Q: The target is an ACB domain-containing protein from Schizophora, possibly one domain of it: MVSFEEAAELAKNFTKKPTDSEFLEFYGLFKQATVGDVNIEKPGVFDLKKKAMYEAWNSNKGLSQEAAKEAYVKVYEKYAPKYA

The starting design is a 79-residue minibinder: SRIERFERLIRRAFDASVAELRREGEDELAAIAERQFEILVKDGSLLEEARSASPRNRREYREVARRFEREEARAEARQ

Backbone model:
């Protein structure tokens, strides 16, 4: 089992690009794990990419940073066979 | 009502933004954005989203609604 820091580094070097949905799953947990609850202004509905990224992060609100790190590693392990 | 008209104009502006993403080849992101927007509409939360927005975003919503209102008026004048 890899650490959170190892999983994050390995995910950056995936051999194939994850889908947008998969990227957002990683992104949302990464932000929760490294920053905690969402702490930026909510983007407007017309900034589609920033809004999607915000919602992915916000969907993890309330997870401790440690729980988010554990969840991130599990997401990495789920997708590594496909992309590593 | 004025609220329904606001929401209709914002929906049209949103659809235009999605169309632009699709022209750029971002089909999956467009679909994700559409799902997120439909949740706001279904739950009746679009007005609350606009009300809780920053002053800058609230101004943008008003300006966008005005723009699409003018475009509707121009389209009607051409018929």
């Amino acid at each position: 089992m890899v650490s959170f820091e190892e999983a994050a580094e390995l995910a950056k070097n995936f051999t194939k690009k994850p889908t947008d949905s998969e990227f957002l799953e990683f992104y949302g947990l990464f932000k929760q794990a490294t920053v905690g609850d969402v702490n930026i202004e909510k983007p407007g509905v017309f900034d589609l990419k920033k809004k999607a990224m915000y919602e992915a992060w916000n969907s993890n609100k309330g997870l401790s940073q440690e729980a988010a790190k554990e969840a991130y590693v599990k997401v990495y392990e789920k997708y590594a066979p496909k992309y590593a | 009502s004025r609220i329904e008209r606001f929401e209709r104009l914002i929906r049209r502006a949103f659809d235009a933004s999605v169309a632009e993403l699709r022209r750029e080849g971002e089909d999956e992101l467009a679909a994700i954005a559409e799902r997120q927007f439909e949740i706001l509409v279904k739950d009746g939360s679009l007005l609350e989203e606009a009300r809780s927005a920053s002053p800058r975003n609230r101004r943008e919503y008003r300006e966008v609604a005005r723009r699409f209102e003018r475009e509707e008026a121009r389209a009607e004048a051409r018929q």

How does it sit?

A: All structures and binding outcomes here are computed, not measured. The binder's I10 and A13 (helix 1) and E60, Y61 and V64 (helix 4) gather around F46 in a target loop. Its F14, S17 and L21 (helix 1) meet target L48, while helix 2 runs past target D20, L24 and A52.

Q: The first step is I32M with S54R. Stronger or weaker?

A: Far weaker, by prediction. I32 in helix 2 rested against target D20 and L24, and loop residue S54 grazed target E41. The variant cannot be placed reliably, so the cause is unclear.

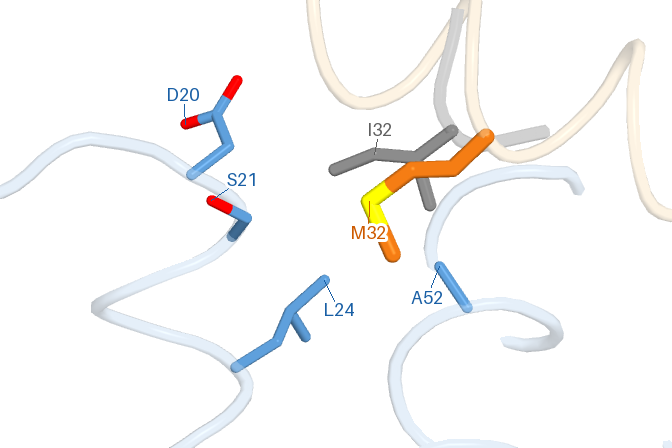
I32M beside target D20, L24 and A52, with the old side chain gray, the new one orange and target residues blue. Here and below, any dashes link polar atoms that lie close in one sampled model; a bond that most other predictions lack is treated as absent in the text.

Q: How does V18Y with E28Y compare with the starting design?

A: Its predicted affinity falls far short. V18 in helix 1 skimmed target L48, while E28 in helix 2 hydrogen-bonded to the backbone of target D20 and S21. Tyrosine may not reproduce those bonds, though the new arrangement is uncertain.

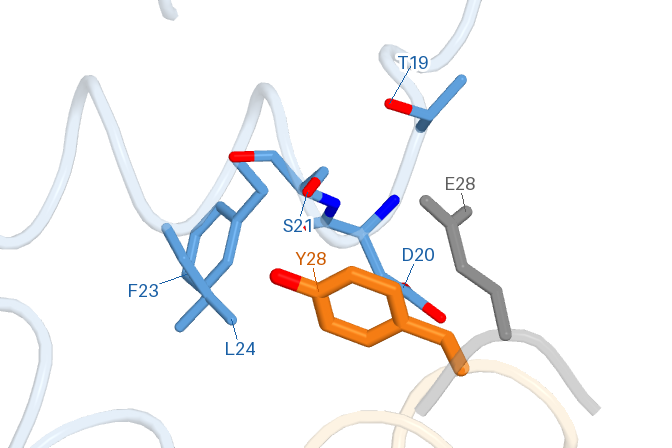
E28Y, overlaid on the earlier design's pose, near target T19, D20 and S21.

Q: Is A13G with E63R an improvement?

A: Yes, a large predicted one, and both substitutions carry forward. Losing the methyl at 13 leaves only a glancing contact with target F46, and position 63 in helix 4 has no lasting target contact either way. The contacts don't explain the gain.

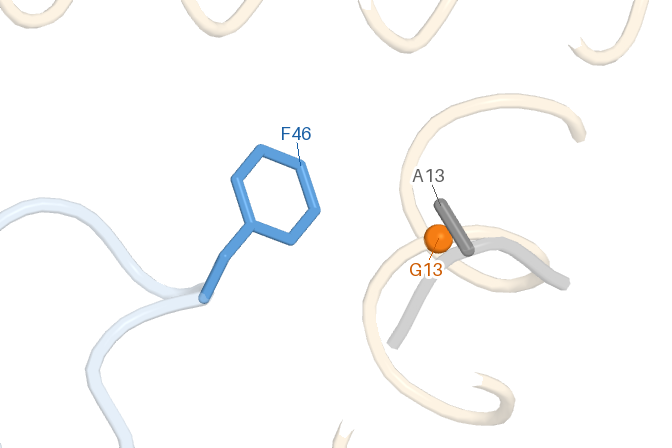
A13G beside target F46.

Q: True or false: S17A with D27T would cost binding.

A: True, much predicted binding is lost. Alanine still meets target L48, and position 27 in helix 2 stays off the interface. Elsewhere, the binder's Y61 loses its hydrogen bond to the backbone of target V45 and N57 gains one, suggesting a shifted grip.

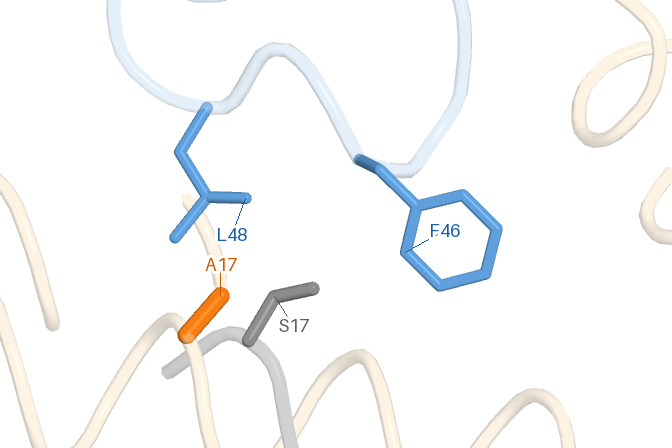
S17A near target F46 and L48.

Q: Will Q36F with F37I engage the target more strongly?

A: No, far less strongly in the prediction. In helix 2, Q36 lay against target A52 and E55, and F37 against target V45. No dependable pose emerges to show which substitution hurts.

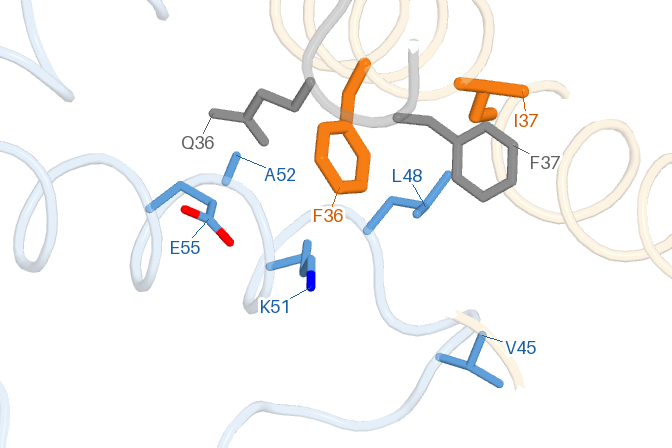
Q36F and F37I near target V45, A52 and E55.

Q: Is S17A with F68Y stronger or weaker than the best design so far?

A: Neither, it is predicted about on par and is not kept. Alanine retains the contact with target L48, and position 68 in helix 4 has no regular target partner. This hints that D27T caused the earlier loss, unless F68Y compensates here.

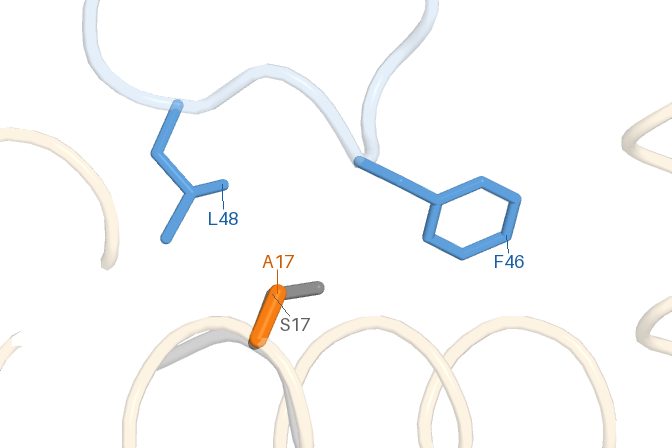
S17A beside target F46 and L48.

Q: How does E26K with L29Y compare in affinity?

A: It is predicted to fall far short. Loop position 26 trades one like-charge neighbor, target D20, for another, target K17. In helix 2, L29 touched target K49 and hydrogen-bonded through its backbone to target D20. Tyrosine also reaches target L24 and A52 but lacks that bond, so its bulk may unseat the helix.

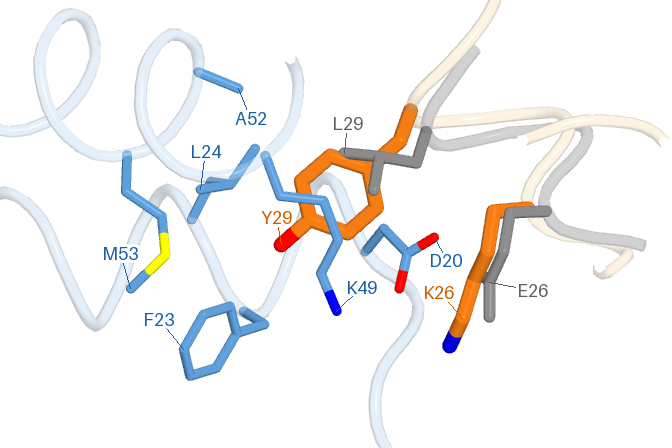
L29Y and E26K with target D20, L24, K49 and A52.

Q: Does E28W with N57Q improve binding?

A: No, it's a large predicted setback. E28 bonded to the target backbone at D20 and S21, and N57 in helix 4 did so at target K42. Both anchors may be lost, but the variant's placement is unreliable.

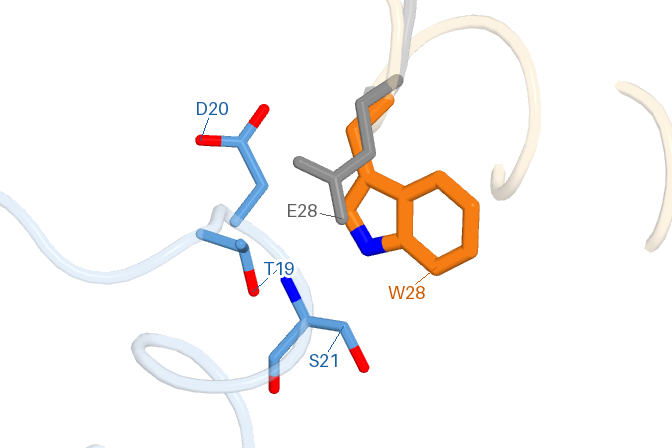
E28W near target T19, D20 and S21.

Q: True or false: A31R with N57R would weaken binding.

A: True, predicted binding drops sharply. Position 31 in helix 2 remains uninvolved. R57 replaces the backbone bond to target K42 with a salt bridge to target E41. Meanwhile the binder's E49 loses its bridges to target K42 and K51, and I10 leaves target F46, which may outweigh the new pairing.

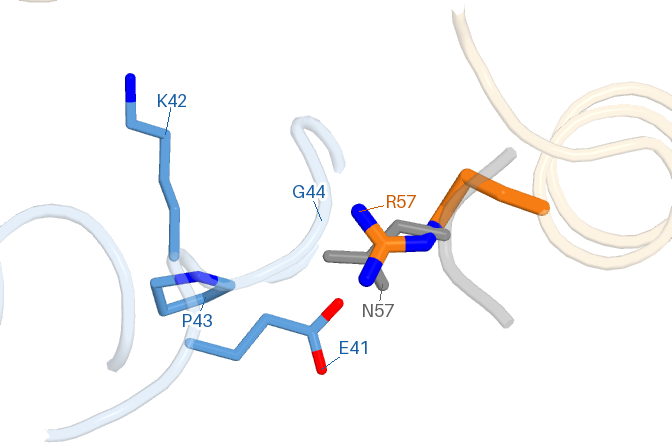
N57R beside target E41, K42 and G44.

Q: Will F14I with L21F hold the target more strongly?

A: No, far less strongly, as modelled. Both original side chains leaned on target L48. Reshaping them may spoil that hydrophobic fit, although no clear pose confirms it.

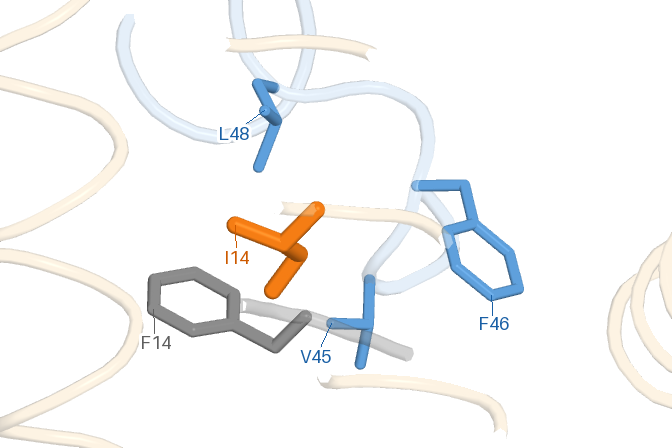
F14I near target V45, F46 and L48.

Q: Is F14W with N57Q stronger or weaker?

A: Much weaker in the prediction, with no settled pose. A larger ring might crowd target L48, and a longer amide might miss the backbone of target K42. Their effects cannot be separated.

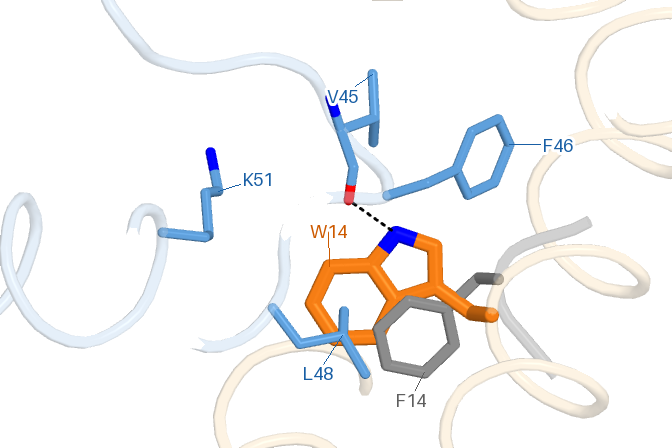
F14W near target F46, L48 and K51.

Q: How does S54E with N57W compare?

A: Its expected affinity falls far below the best design so far. Glutamate puts a negative charge where serine brushed target E41, and tryptophan removes the amide that bonded to target K42. Either could hurt, but the resulting geometry is uncertain.

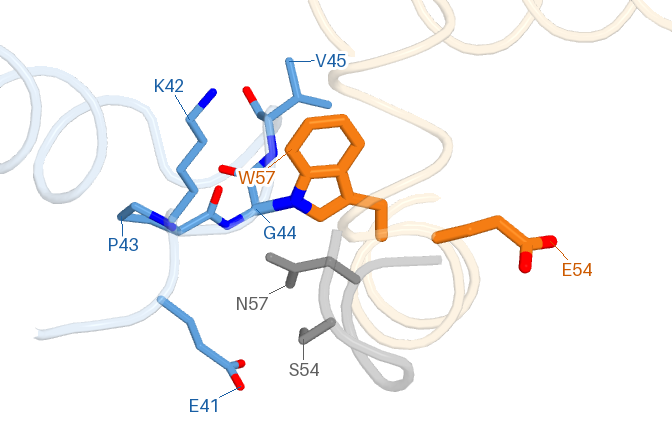
N57W and S54E along target E41 to V45.

Q: Is E28Y with E60R an improvement?

A: No, a large move backward in predicted binding. It replaces the carboxylate bonded to target D20 and S21 and changes a neighbor of target F46. The new contacts cannot be read with confidence.

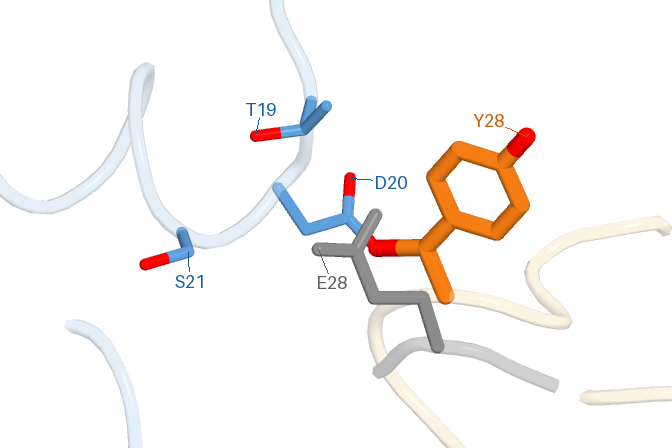
E28Y beside target T19, D20 and S21.

Q: True or false: E28H with I32V would cost binding.

A: True, the computed loss is large. Histidine touches target D20 without either backbone hydrogen bond, and the shorter valine keeps target S21 and L24 but loses D20. Helix 2 is probably less well anchored.

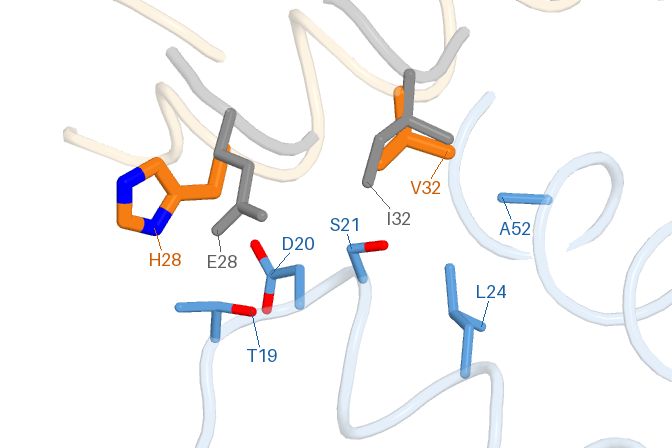
I32V and E28H near target D20, S21 and L24.

Q: Will D15E with F68Y engage the target more strongly?

A: Yes, more strongly by prediction, and both are kept. Neither position 15 in helix 1 nor 68 contacts the target consistently, before or after, and the binder's N57 loses its bond to target K42. The contacts leave this gain unexplained.

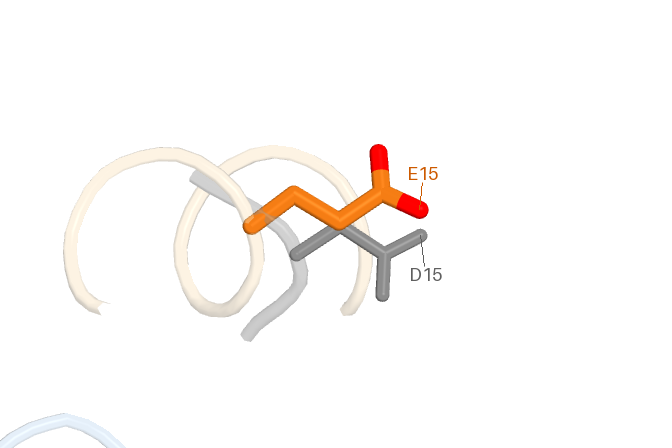
D15E, with no target residue close enough to draw.

Q: Is S17M with N57H stronger or weaker than that design?

A: Far weaker, as predicted. By now S17 hydrogen-bonds to the backbone of target F46. Methionine touches target F46 and L48 but lacks the hydroxyl, and the binder's V18 and L21 lose target L48, suggesting crowding. Position 57 only skims the target loop either way.

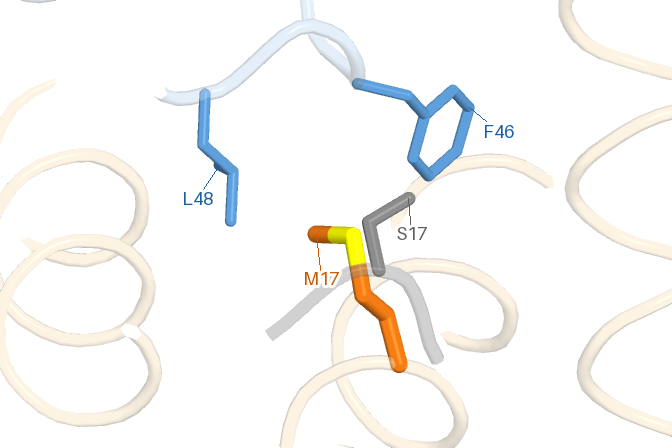
S17M beside target F46 and L48.

Q: How does E28D with Q36F compare in affinity?

A: It falls far short in the prediction. Aspartate keeps the like charge near target D20 but loses both backbone bonds, perhaps because it is too short. F36 still meets target A52 and E55, while the binder's F37 loses target V45.

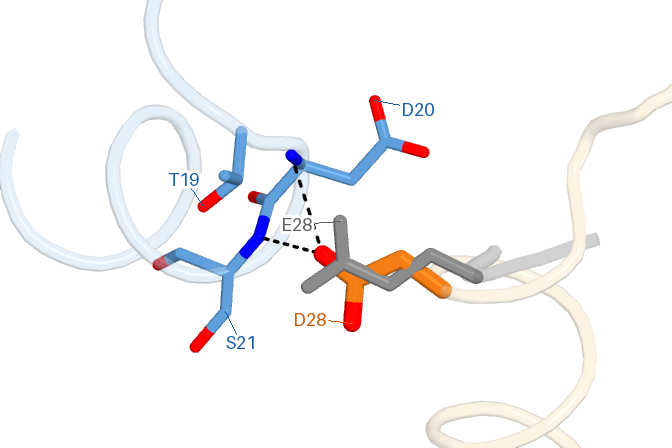
E28D near target T19, D20 and S21.

Q: Is F14I with Y61M an improvement?

A: No, predicted binding is far worse. Position 14 shifts from target L48 to V45 and F46. Methionine at 61 keeps target V45 and F46 but loses target G44 and the hydrogen bond to V45's backbone. Both rings may help seat the binder.

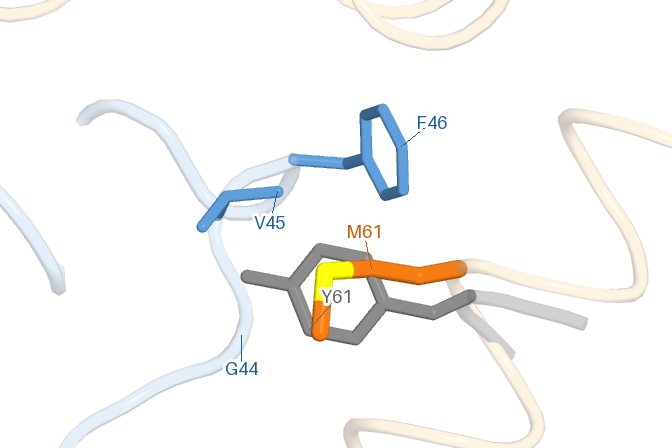
Y61M beside target G44, V45 and F46.

Q: Which design is best overall?

A: The one carrying A13G, D15E, E63R and F68Y, predicted to bind far better than the start, with a confidently modelled interface: SRIERFERLIRRGFEASVAELRREGEDELAAIAERQFEILVKDGSLLEEARSASPRNRREYRRVARRYEREEARAEARQ

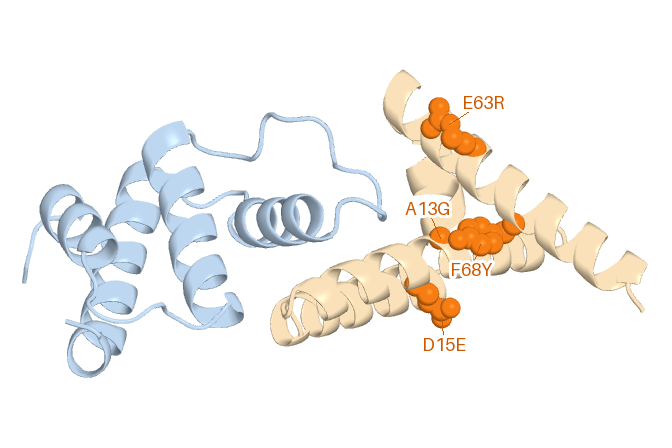
The final complex, with the target pale blue, the binder pale orange and side chains that differ from the start as orange spheres.

Q: What does this target want from a binder?

A: The predictions favor hydrophobic cover for target V45, F46 and L48, supplied by the binder's aromatic F14, F37 and Y61 and aliphatic I10, V18, L21 and V64. They also favor hydrogen bonds to the target backbone from glutamate at 28, tyrosine at 61 and serine at 17, though alanine may be tolerated there. The binder's L29, I32 and Q36 seat helix 2, and E49 in helix 3 pairs with target K42 and K51.

They argue against replacing the binder's E28, reshaping F14, or adding bulk at 17, 29, 36 or 57. Every step paired two substitutions, so these preferences are inferences. The predicted gains come from changes at the edge of the interface or away from it, with the main contacts preserved.